The starting design is an antibody Fv against the MI domain of the pre-mRNA-splicing factor CWC22 from Debaryomyces hansenii. All structures and binding changes here are computed predictions, not measurements.

Target: NYQKTVYLTVMSSMSSDEAVHKLIKLNFKKSNEEKYKNNEILVDMIIKCCSQEKTYSKYYGVIGEKLCSMNKSWHTIFIDTFKKYYSTIHQFETNSLRNIGKFFGHLFASDKLAIERSWNVIR

Starting design: VH: QVQLVQSGAEVKKPGASVKVSCKASGYDFIEYNMNWVRQAPRQGLEWMGMIIIFNGETRYAQKFKDRVTMTRDTSTSTVYMELSSLRSEDTAVYYCARQPLRPQGGALDYWGQGTLVTVSS VL: DIVMTQTPLSLSVTPGQPASISCRSSESLEASDYPNRLYWYLHKPGQPPQLLIYLVSNRASGVPDRFSGSGSGTDFTLKISRVEAEDVGVYYCMQINRYPFTFGGGTKVEIK

Folding the sequences together gives this model.
């Protein structure tokens, strides 16, 4: 049910700012541990929404950018999620993979998400 | 098949209220917003407001903010628009119009048949 | 409020000839995170309005390819390459870039 609430919130918002504001409020009263778990699911849902579009929309990248800049826990969640998607890259259809790639490309280019140099060597 | 069926024409006196219904069928009701648009005689289209069906959140044009209430009943797939303190300039055809949930904005892709509301003394 | 200004107010067109309708917004509809949210509707006599074009240039389902939309920022255009009798009605542009959503004043298209 949380996943559906995140989906409908993302899809009903008129701007990335509105989406971020509403998404943050979903866990306002939760403990830090609950927030972290829910935010992992939230990030996966944002990427899922993005991957299902016919073409990449900057709407999603800007949401990610704003969340990444809020604090270290968001940054960590996005990095861990990137690594997860990269390790399972073969499971995605071409269109989904393009959209996911553009999403993370947006985040890395924005200077709001940075990955350690050691990760680049693994590729 | 998508259908939006509105309630019938109404005649009201100034100061009264009107509540127009819009019954939706043929699609997943909570995955769309509903907008209300009116057209006064010899005038263009005027957006009044909208309701986000899944959570009931509303947005109203400032002109109507103090007089309009939009609600929905998910059990009957019906949206309601109530306009109070009616004036003669509120005489118009009132339309409900469906809007897909899309982050980059959805079009008003299906419209009800319209409800004529006449306000006369 | 974003004011949408349409020109001309009316067109009288010989069947088979092109028509062009302009829509200008009082502020740019450009945004860093979404496309220009500009739509075109046709309101035929006796019918509710119908969607023609969404997101500036995309034809709605069932809309003939003689209809095309273009533009960006503050200036948008709807073109009908060859006007037919069933195209008679009032054309409206609409923005949903921000609340409140607003329509242009309309352009009435008639056949000579």
């Amino acid at each position: 049910n949380y996943q559906k609430t995140v989906y409908l919130t993302v899809m009903s918002s008129m701007s990335s700012d509105e989406a971020v504001h509403k998404l943050i409020k979903l866990n306002f009263k939760k403990s830090n541990e609950e927030k972290y778990k829910n935010n992992e699911i939230l990030v996966d849902m944002i990427i899922k929404c993005c991957s299902q579009e016919k073409t990449y929309s900057k709407y999603y990248g800007v949401i990610g950018e704003k969340l990444c800049s809020m604090n270290k826990s968001w940054h960590t969640i996005f990095i861990d999620t990137f690594k997860k998607y990269y390790s399972t890259i073969h499971q995605f259809e071409t269109n989904s993979l393009r959209n996911i790639g553009k999403f993370f490309g947006h985040l890395f280019a924005s200077d709001k998400l940075a990955i350690e140099r050691s990760w680049n060597v693994i590729r | 098949q998508v259908q939006l069926v509105q309630s019938g024409a109404e005649v009201k006196k100034p100061g009264a209220s009107v509540k127009v219904s819009c019954k939706a069928s043929g699609y997943d009701f909570i995955e769309y917003n509903m907008n209300w648009v009116r057209q006064a005689p010899r005038q263009g289209l005027e957006w009044m407001g909208m309701i986000i069906i899944f959570n009931g959140e509303t947005r109203y044009a400032q002109k109507f903010k103090d007089r309009v209430t939009m609600t929905r009943d998910t059990s009957t797939s019906t949206v309601y628009m109530e306009l109070s303190s009616l004036r003669s300039e509120d005489t118009a055809v009132y339309y409900c119009a469906r809007q897909p949930l899309r982050p980059q904005g959805g079009a008003l892709d299906y419209w009800g048949q319209g409800t004529l509301v006449t306000v006369s003394s | 409020d974003i004011v949408m200004t349409q020109t001309p107010l009316s067109l009288s067109v010989t069947p088979g000839q092109p028509a062009s309708i302009s829509c200008r917004s009082s502020e740019s509809l450009e945004a860093s995170d979404y496309p220009n949210r500009l739509y075109w509707y046709l309101h035929k006599p006796g019918q509710p309005p119908q969607l023609l074009i969404y997101l500036v240039s995309n034809r709605a389902s069932g809309v003939p390819d003689r209809f095309s939309g273009s533009g960006s920022g503050t200036d948008f255009t709807l073109k009908i390459s060859r006007v037919e009798a069933e195209d008679v009605g009032v054309y409206y542009c609409m923005q949903i870039n921000r609340y409140p959503f607003t329509f242009g004043g309309g352009t009435k298209v008639e056949i000579k």

Numbering is sequential along each chain. Heavy-chain L101, R102 and P103, in CDR-H3, meet target M11, while heavy-chain F54 rests on target L8. Light-chain R37, I96, Y99 and F101 surround M14 in a target loop, and light-chain D33, in CDR-L1, hydrogen-bonds to target S16 and Y59.

Do light-chain D to S at position 33 and N to M at position 97 make the binder less effective?

Result: Yes, it is predicted to be less effective. Serine reaches target S57 and Y59 but loses aspartate's hydrogen bonds to target S16, a plausible cause. Light-chain position 97 only grazes target M14 either way.

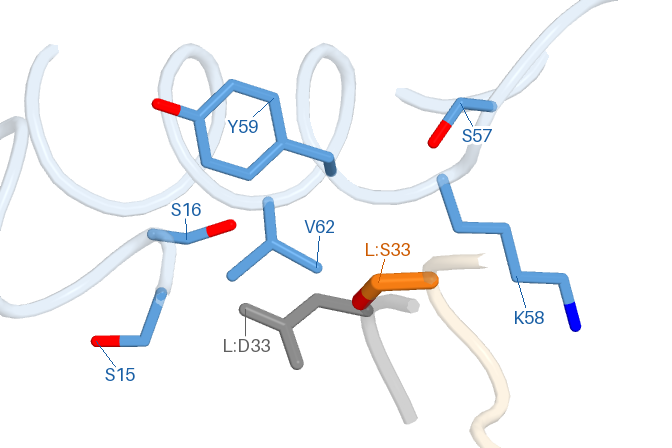
Light-chain D to S at position 33 near target S16 and Y59, with the old side chain gray, the new orange and the target blue. These views use one predicted model apiece and draw its polar contacts as dashes; the text counts only contacts that most of the models share.

Before ordering, would heavy-chain G to F at position 106, with light-chain R to W at position 37 and N to T at position 97, be expected to hurt binding?

Result: No, predicted binding improves greatly, and this becomes the baseline. In CDR-H3, phenylalanine lies against target S12 and M14, where glycine made no lasting contact. Neither new light-chain residue holds the target steadily, so the added packing is the likeliest explanation, though it is not tested alone.

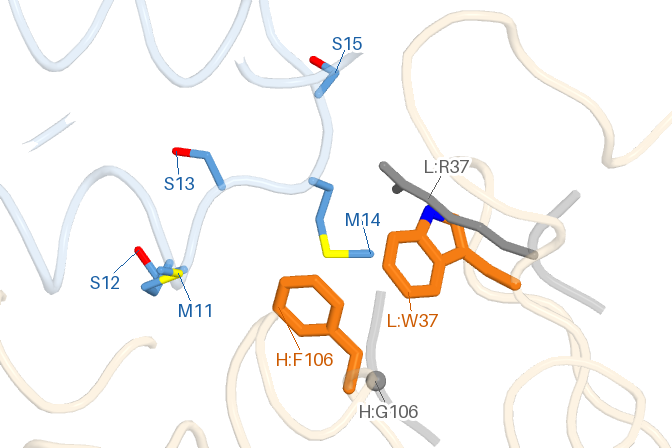
Heavy-chain G to F at position 106 and light-chain R to W at position 37, near target S12 and M14.

Consider heavy-chain D to W at position 28 and P to M at position 103, with light-chain Y to R at position 34. Do they raise, lower or preserve binding?

Result: They preserve predicted binding. Methionine adds contacts with target Q52 and E53, and arginine with target S15, while tryptophan forfeits a salt bridge to target K4. Gains and losses may cancel, and the baseline stays.

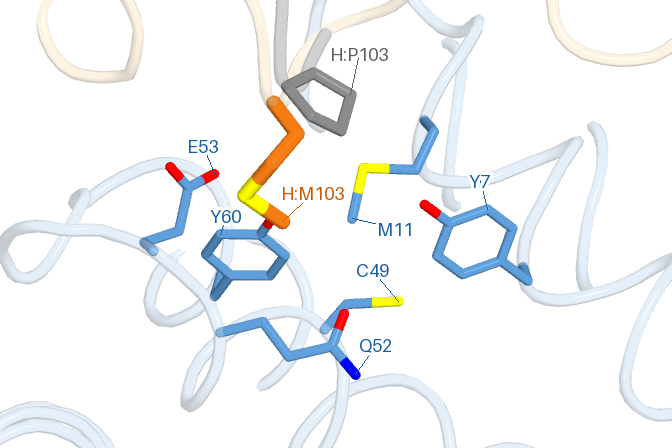
Heavy-chain P to M at position 103, near target M11, Q52 and E53.

What is the likely effect of heavy-chain F to N at position 106, with light-chain S to W at position 32 and D to W at position 33?

Result: Likely a large loss in binding, with no reliable placement of the antibody. The replacements remove both the ring against target M14 and the carboxylate at target S16, and adjacent tryptophans may crowd CDR-L1.

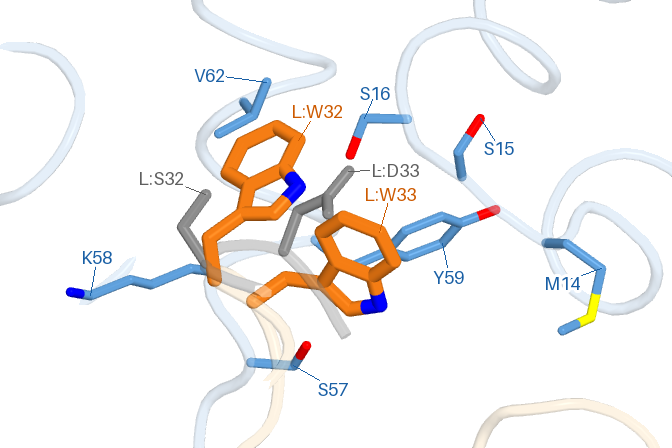
Light-chain S to W at position 32 and D to W at position 33, near target S16 and K58.

Do heavy-chain E to K at position 31 and light-chain N to I at position 36 leave the target bound more firmly than the baseline does?

Result: Yes, more firmly in the prediction, and both carry forward. Lysine gives up a salt bridge to target K4 and only brushes target L8, while isoleucine has no stable contact. The benefit may be indirect: heavy-chain R102 and light-chain W37 gain hydrogen bonds to the target M14 backbone.

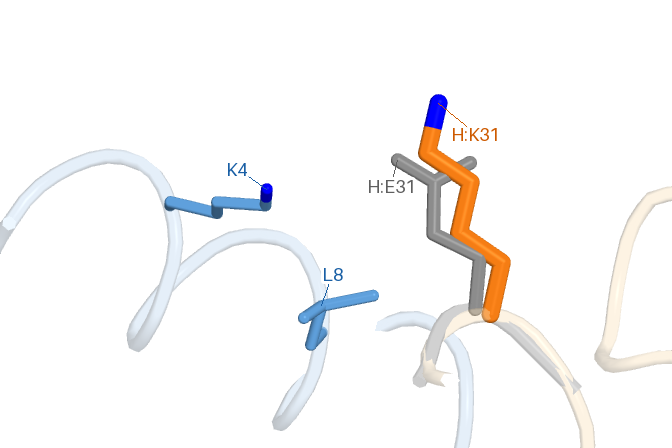
Heavy-chain E to K at position 31, near target K4 and L8.

Is light-chain D to Y at position 33 favourable or unfavourable?

Result: Unfavourable for predicted binding. Tyrosine lies against target K58, Y59 and V62, but the hydrogen bonds to target S16 and Y59 disappear. Packing apparently cannot replace a small carboxylate that accepts bonds from serine's hydroxyl and backbone.

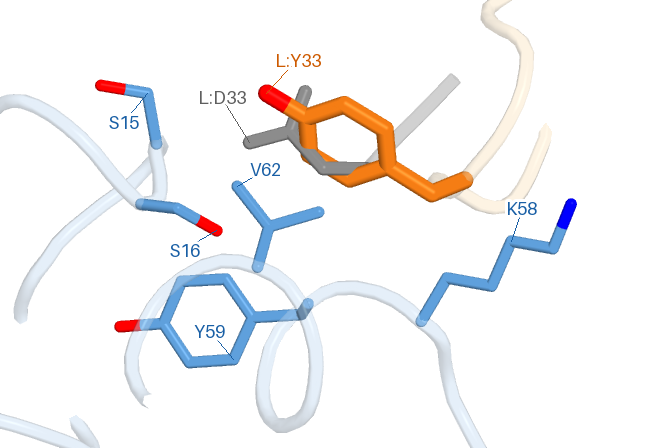
Light-chain D to Y at position 33, near target S16, K58 and Y59.

Does heavy-chain L to W at position 101, with light-chain Y to H at position 34 and W to R at position 37, make the binder less effective?

Result: No, it is modelled as about equally effective, and the baseline stays. The new tryptophan extends to target L8, histidine loosens contact with target S15, and arginine keeps the bond to the target M14 backbone. Heavy-chain R102 trades bonds to target M11 and M14 for bonding to target Y59.

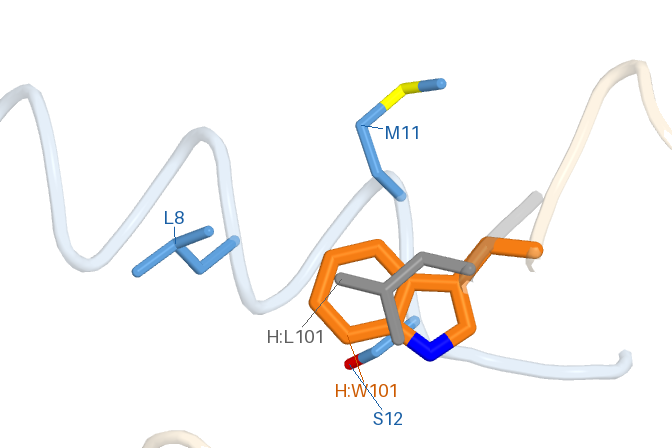
Heavy-chain L to W at position 101, near target L8, M11 and S12.

Would heavy-chain K to V at position 31 and L to F at position 101, with light-chain I to M at position 96, hurt binding?

Result: No, the prediction is essentially neutral, and none is kept. Phenylalanine still covers target M11 and S12, methionine still meets target M14, and valine stays peripheral. These sites seem to accept alternative hydrophobic side chains.

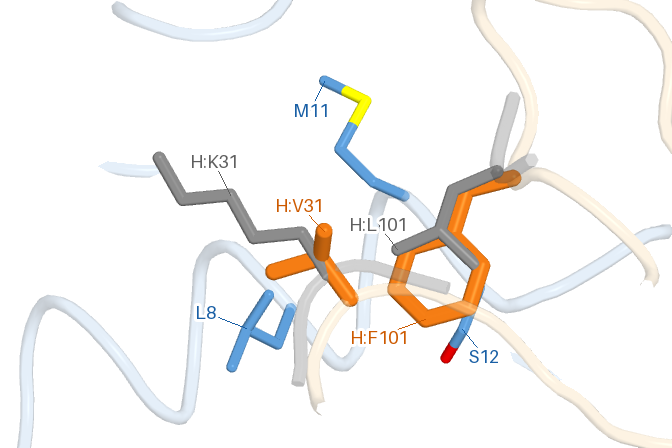
Heavy-chain K to V at position 31 and L to F at position 101, near target L8 and M11.

Does light-chain F to W at position 101 raise, lower or preserve binding?

Result: It preserves computed binding and is not adopted. This CDR-L3 position loses its contact with target M14, suggesting that the contact contributes little.

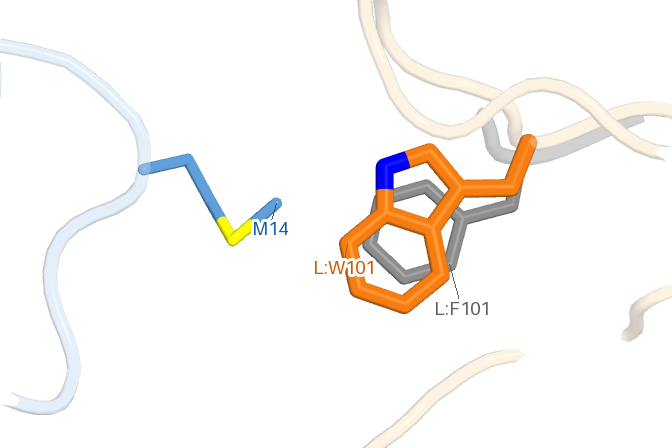
Light-chain F to W at position 101, near target M14.

What is the likely effect of heavy-chain R to S at position 102?

Result: A large predicted loss, with no dependable binding arrangement. Arginine lies against target M11 and Y59 and hydrogen-bonds to the backbone of target M11, S13 and M14. Serine is probably too short to sustain that network.

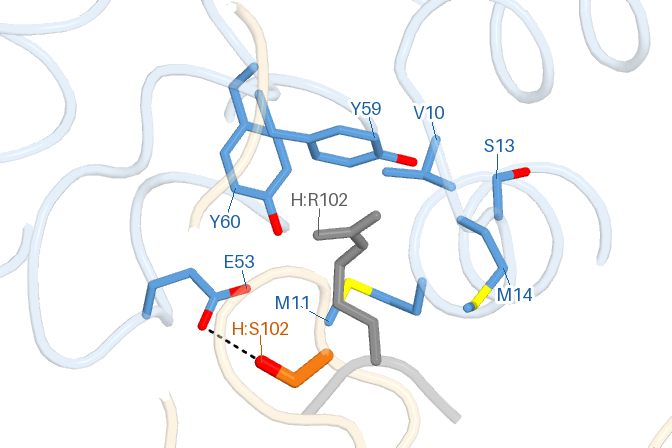
Heavy-chain R to S at position 102, near target M11, S13 and M14.

Does heavy-chain N to L at position 33 leave the target more firmly bound?

Result: Yes, slightly more firmly as modelled, and this becomes the baseline. In CDR-H1, leucine skims target S12 and M14, where asparagine had no lasting contact, perhaps extending the nonpolar surroundings of the methionine. Light-chain Y99 also gains a hydrogen bond to target E18, while heavy-chain E57 loses its salt bridge to target K22.

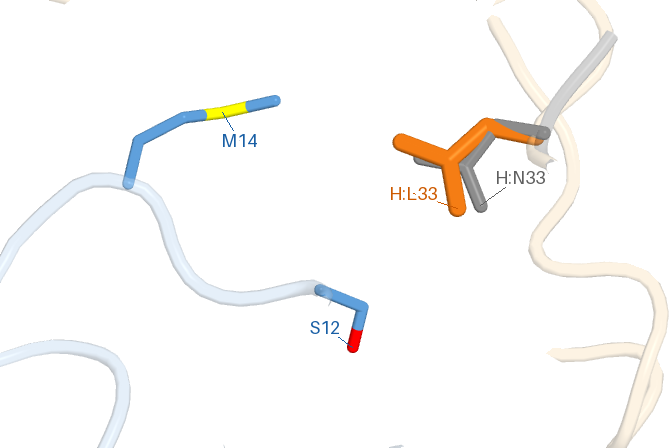
Heavy-chain N to L at position 33, near target S12 and M14.

Is heavy-chain R to S at position 102, with light-chain W to R at position 37, favourable or unfavourable?

Result: Strongly unfavourable in the prediction. Serine hardly reaches target M11, the antibody shifts, and heavy-chain F106 leaves target S12 through M14. The light-chain arginine still bonds to the target M14 backbone. Since serine alone is very damaging, it is the likelier cause.

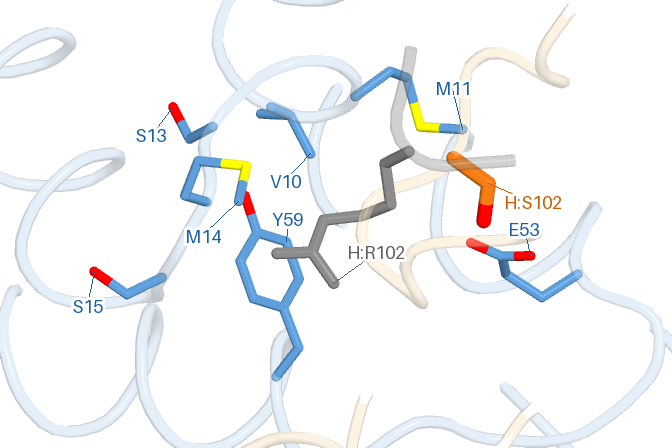
Heavy-chain R to S at position 102, near target M11, E53 and Y59.

Do heavy-chain F to Q at position 54 and R to N at position 102, with light-chain Y to K at position 99, make the binder less effective?

Result: Yes, far less effective by prediction, and its placement becomes uncertain. The variant removes the ring on target L8, the arginine along the target backbone and the tyrosine bonded to target E18. Losing arginine may suffice, but the effects cannot be separated.

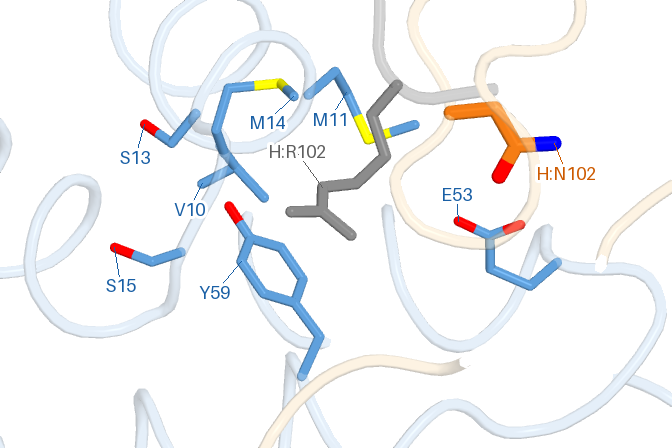
Heavy-chain R to N at position 102, near target M11, S13 and M14.

Would light-chain D to T at position 33 hurt binding?

Result: Yes, predicted binding suffers. Threonine touches target K58 and V62 but loses the hydrogen bonds to target S16 and Y59. A hydroxyl seems a poor substitute for the carboxylate.

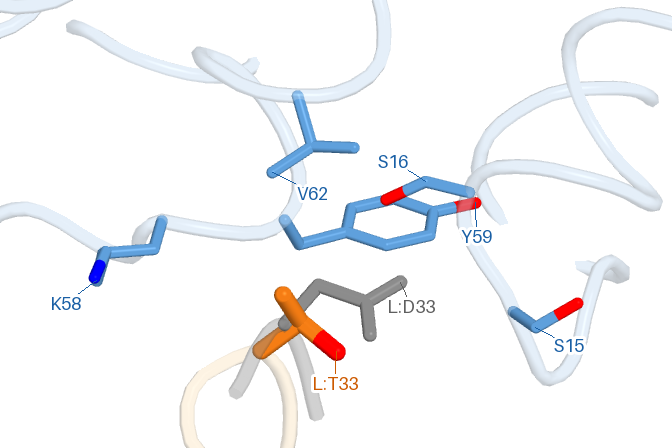
Light-chain D to T at position 33, near target S16, K58 and V62.

Consider heavy-chain N to D at position 55, with light-chain W to R at position 37 and I to A at position 96. Does binding rise, fall or hold?

Result: Computed binding falls sharply. Both light-chain positions lose packing against target M14, although arginine keeps the backbone bond. The antibody shifts, and heavy-chain R102 loses its bonds to target M11 and S13. Heavy-chain position 55 has no regular contact either way, so thinner packing is a plausible cause.

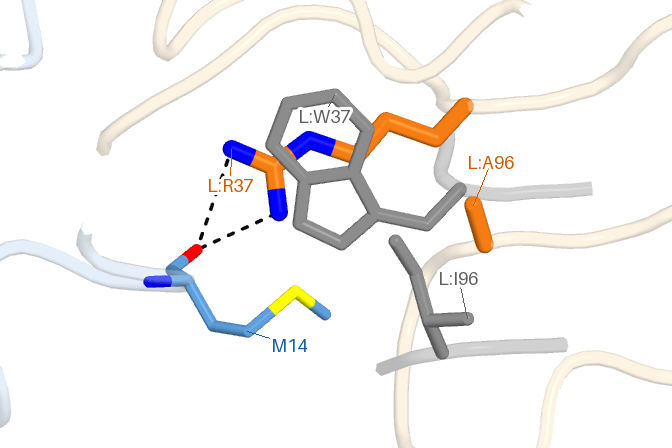
Light-chain W to R at position 37 and I to A at position 96, near target M14.

What is the likely effect of light-chain I to A at position 96 alone?

Result: Likely a loss in binding, though smaller than in the preceding variant. Alanine still meets target M14 but offers less nonpolar surface, which may explain the decline. Light-chain Y99 also loses its bond to target E18.

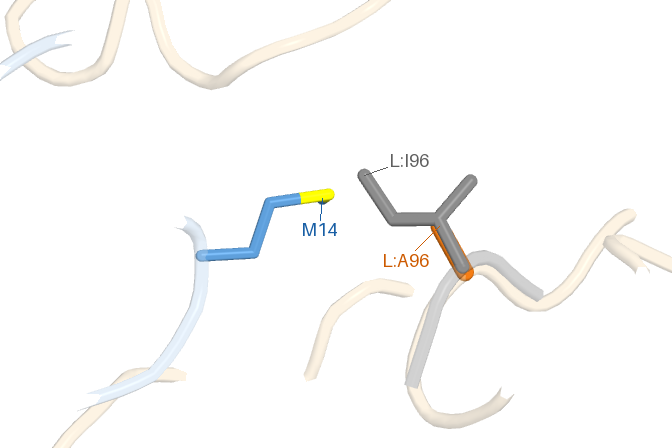
Light-chain I to A at position 96, near target M14.

Does light-chain D to I at position 33 leave the target more firmly bound?

Result: No, less firmly as modelled. Isoleucine rests on target K58 and V62, but its side chain cannot hydrogen-bond. Light-chain Y34 takes over bonding to target S16, apparently without compensating fully, and light-chain W37 loses hold of target M14.

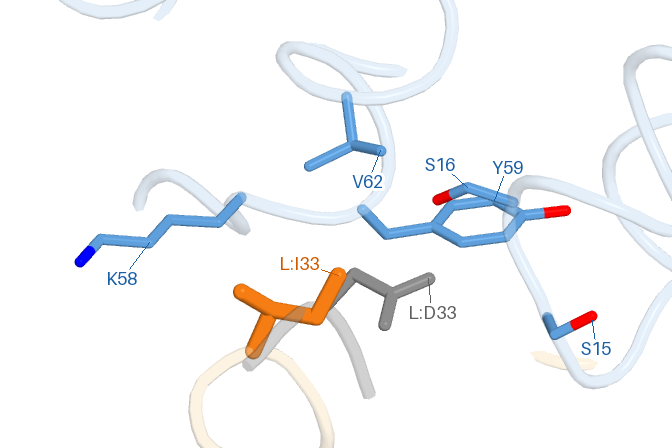
Light-chain D to I at position 33, near target S16, K58 and V62.

Are heavy-chain K to T at position 31 and light-chain Y to H at position 34 favourable or unfavourable?

Result: Neither; the prediction looks neutral, and the baseline stays. Threonine settles against target L8 while histidine gives up tyrosine's contact with target S15, possibly an even trade.

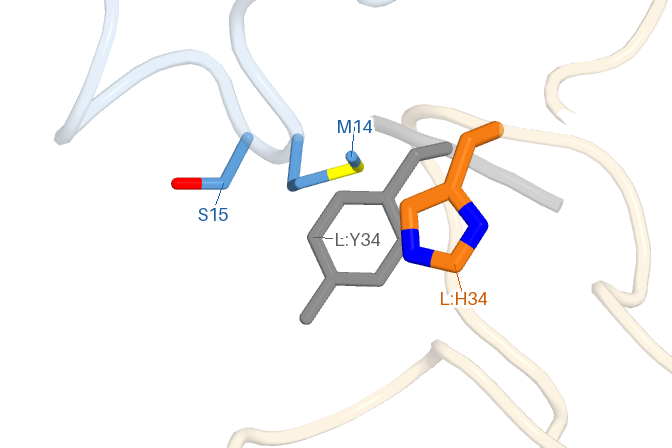
Light-chain Y to H at position 34, near target M14 and S15.

Do heavy-chain F to E at position 54 and F to I at position 106, with light-chain S to W at position 32, make the binder less effective?

Result: Yes, predicted binding is far weaker, and no trustworthy placement emerges. The rings against target L8 and S12 through M14 are gone, and bulk is added where serine grazed target K58. Glutamate is a poor partner for leucine, but any of the replacements could contribute.

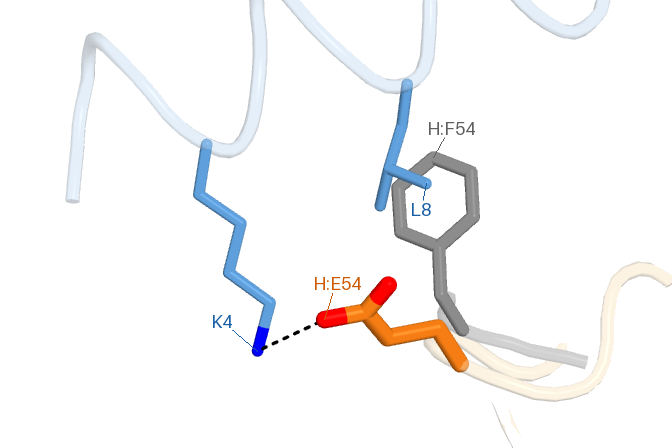
Heavy-chain F to E at position 54, near target K4 and L8, with the old binder laid onto the new pose.

The best design overall carries heavy-chain K31, L33 and F106 with light-chain I36, W37 and T97. It has a confidently modelled interface and is predicted to bind far better than the start.

Final design: VH: QVQLVQSGAEVKKPGASVKVSCKASGYDFIKYLMNWVRQAPRQGLEWMGMIIIFNGETRYAQKFKDRVTMTRDTSTSTVYMELSSLRSEDTAVYYCARQPLRPQGFALDYWGQGTLVTVSS VL: DIVMTQTPLSLSVTPGQPASISCRSSESLEASDYPIWLYWYLHKPGQPPQLLIYLVSNRASGVPDRFSGSGSGTDFTLKISRVEAEDVGVYYCMQITRYPFTFGGGTKVEIK

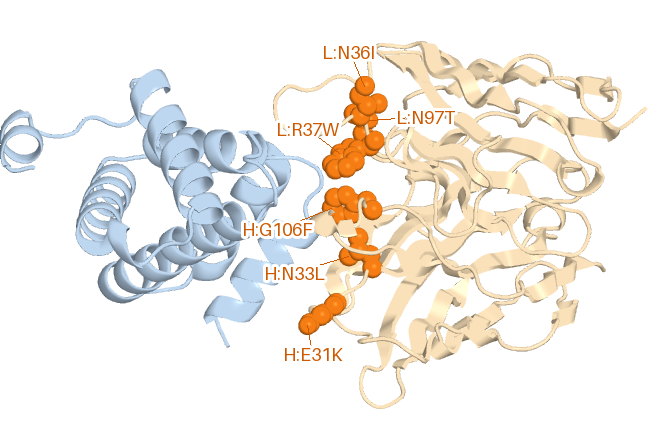
The whole final complex, with the target pale blue, the binder pale orange and side chains that differ from the start as orange spheres.

The predictions favour a binder that grips target M11 through S16 with hydrogen bonds to the backbone and nonpolar packing around target M14. They prefer a long, hydrogen-donating arginine at heavy-chain position 102 and a compact, accepting aspartate at light-chain position 33. Around target M14, they favour a substantial hydrophobic residue at light-chain position 96 and, judging only from combined replacements, phenylalanine at heavy-chain position 106. Leucine at heavy-chain position 33 adds a little.

Heavy-chain position 101 appears to tolerate various large hydrophobic residues, and light-chain positions 34 and 101 also allow some change. The predictions argue against shortening heavy-chain R102, trading the bonds of light-chain D33 for packing, or shrinking light-chain I96. Less certainly, they also disfavour polar replacements for heavy-chain F54 and tryptophan at light-chain position 32.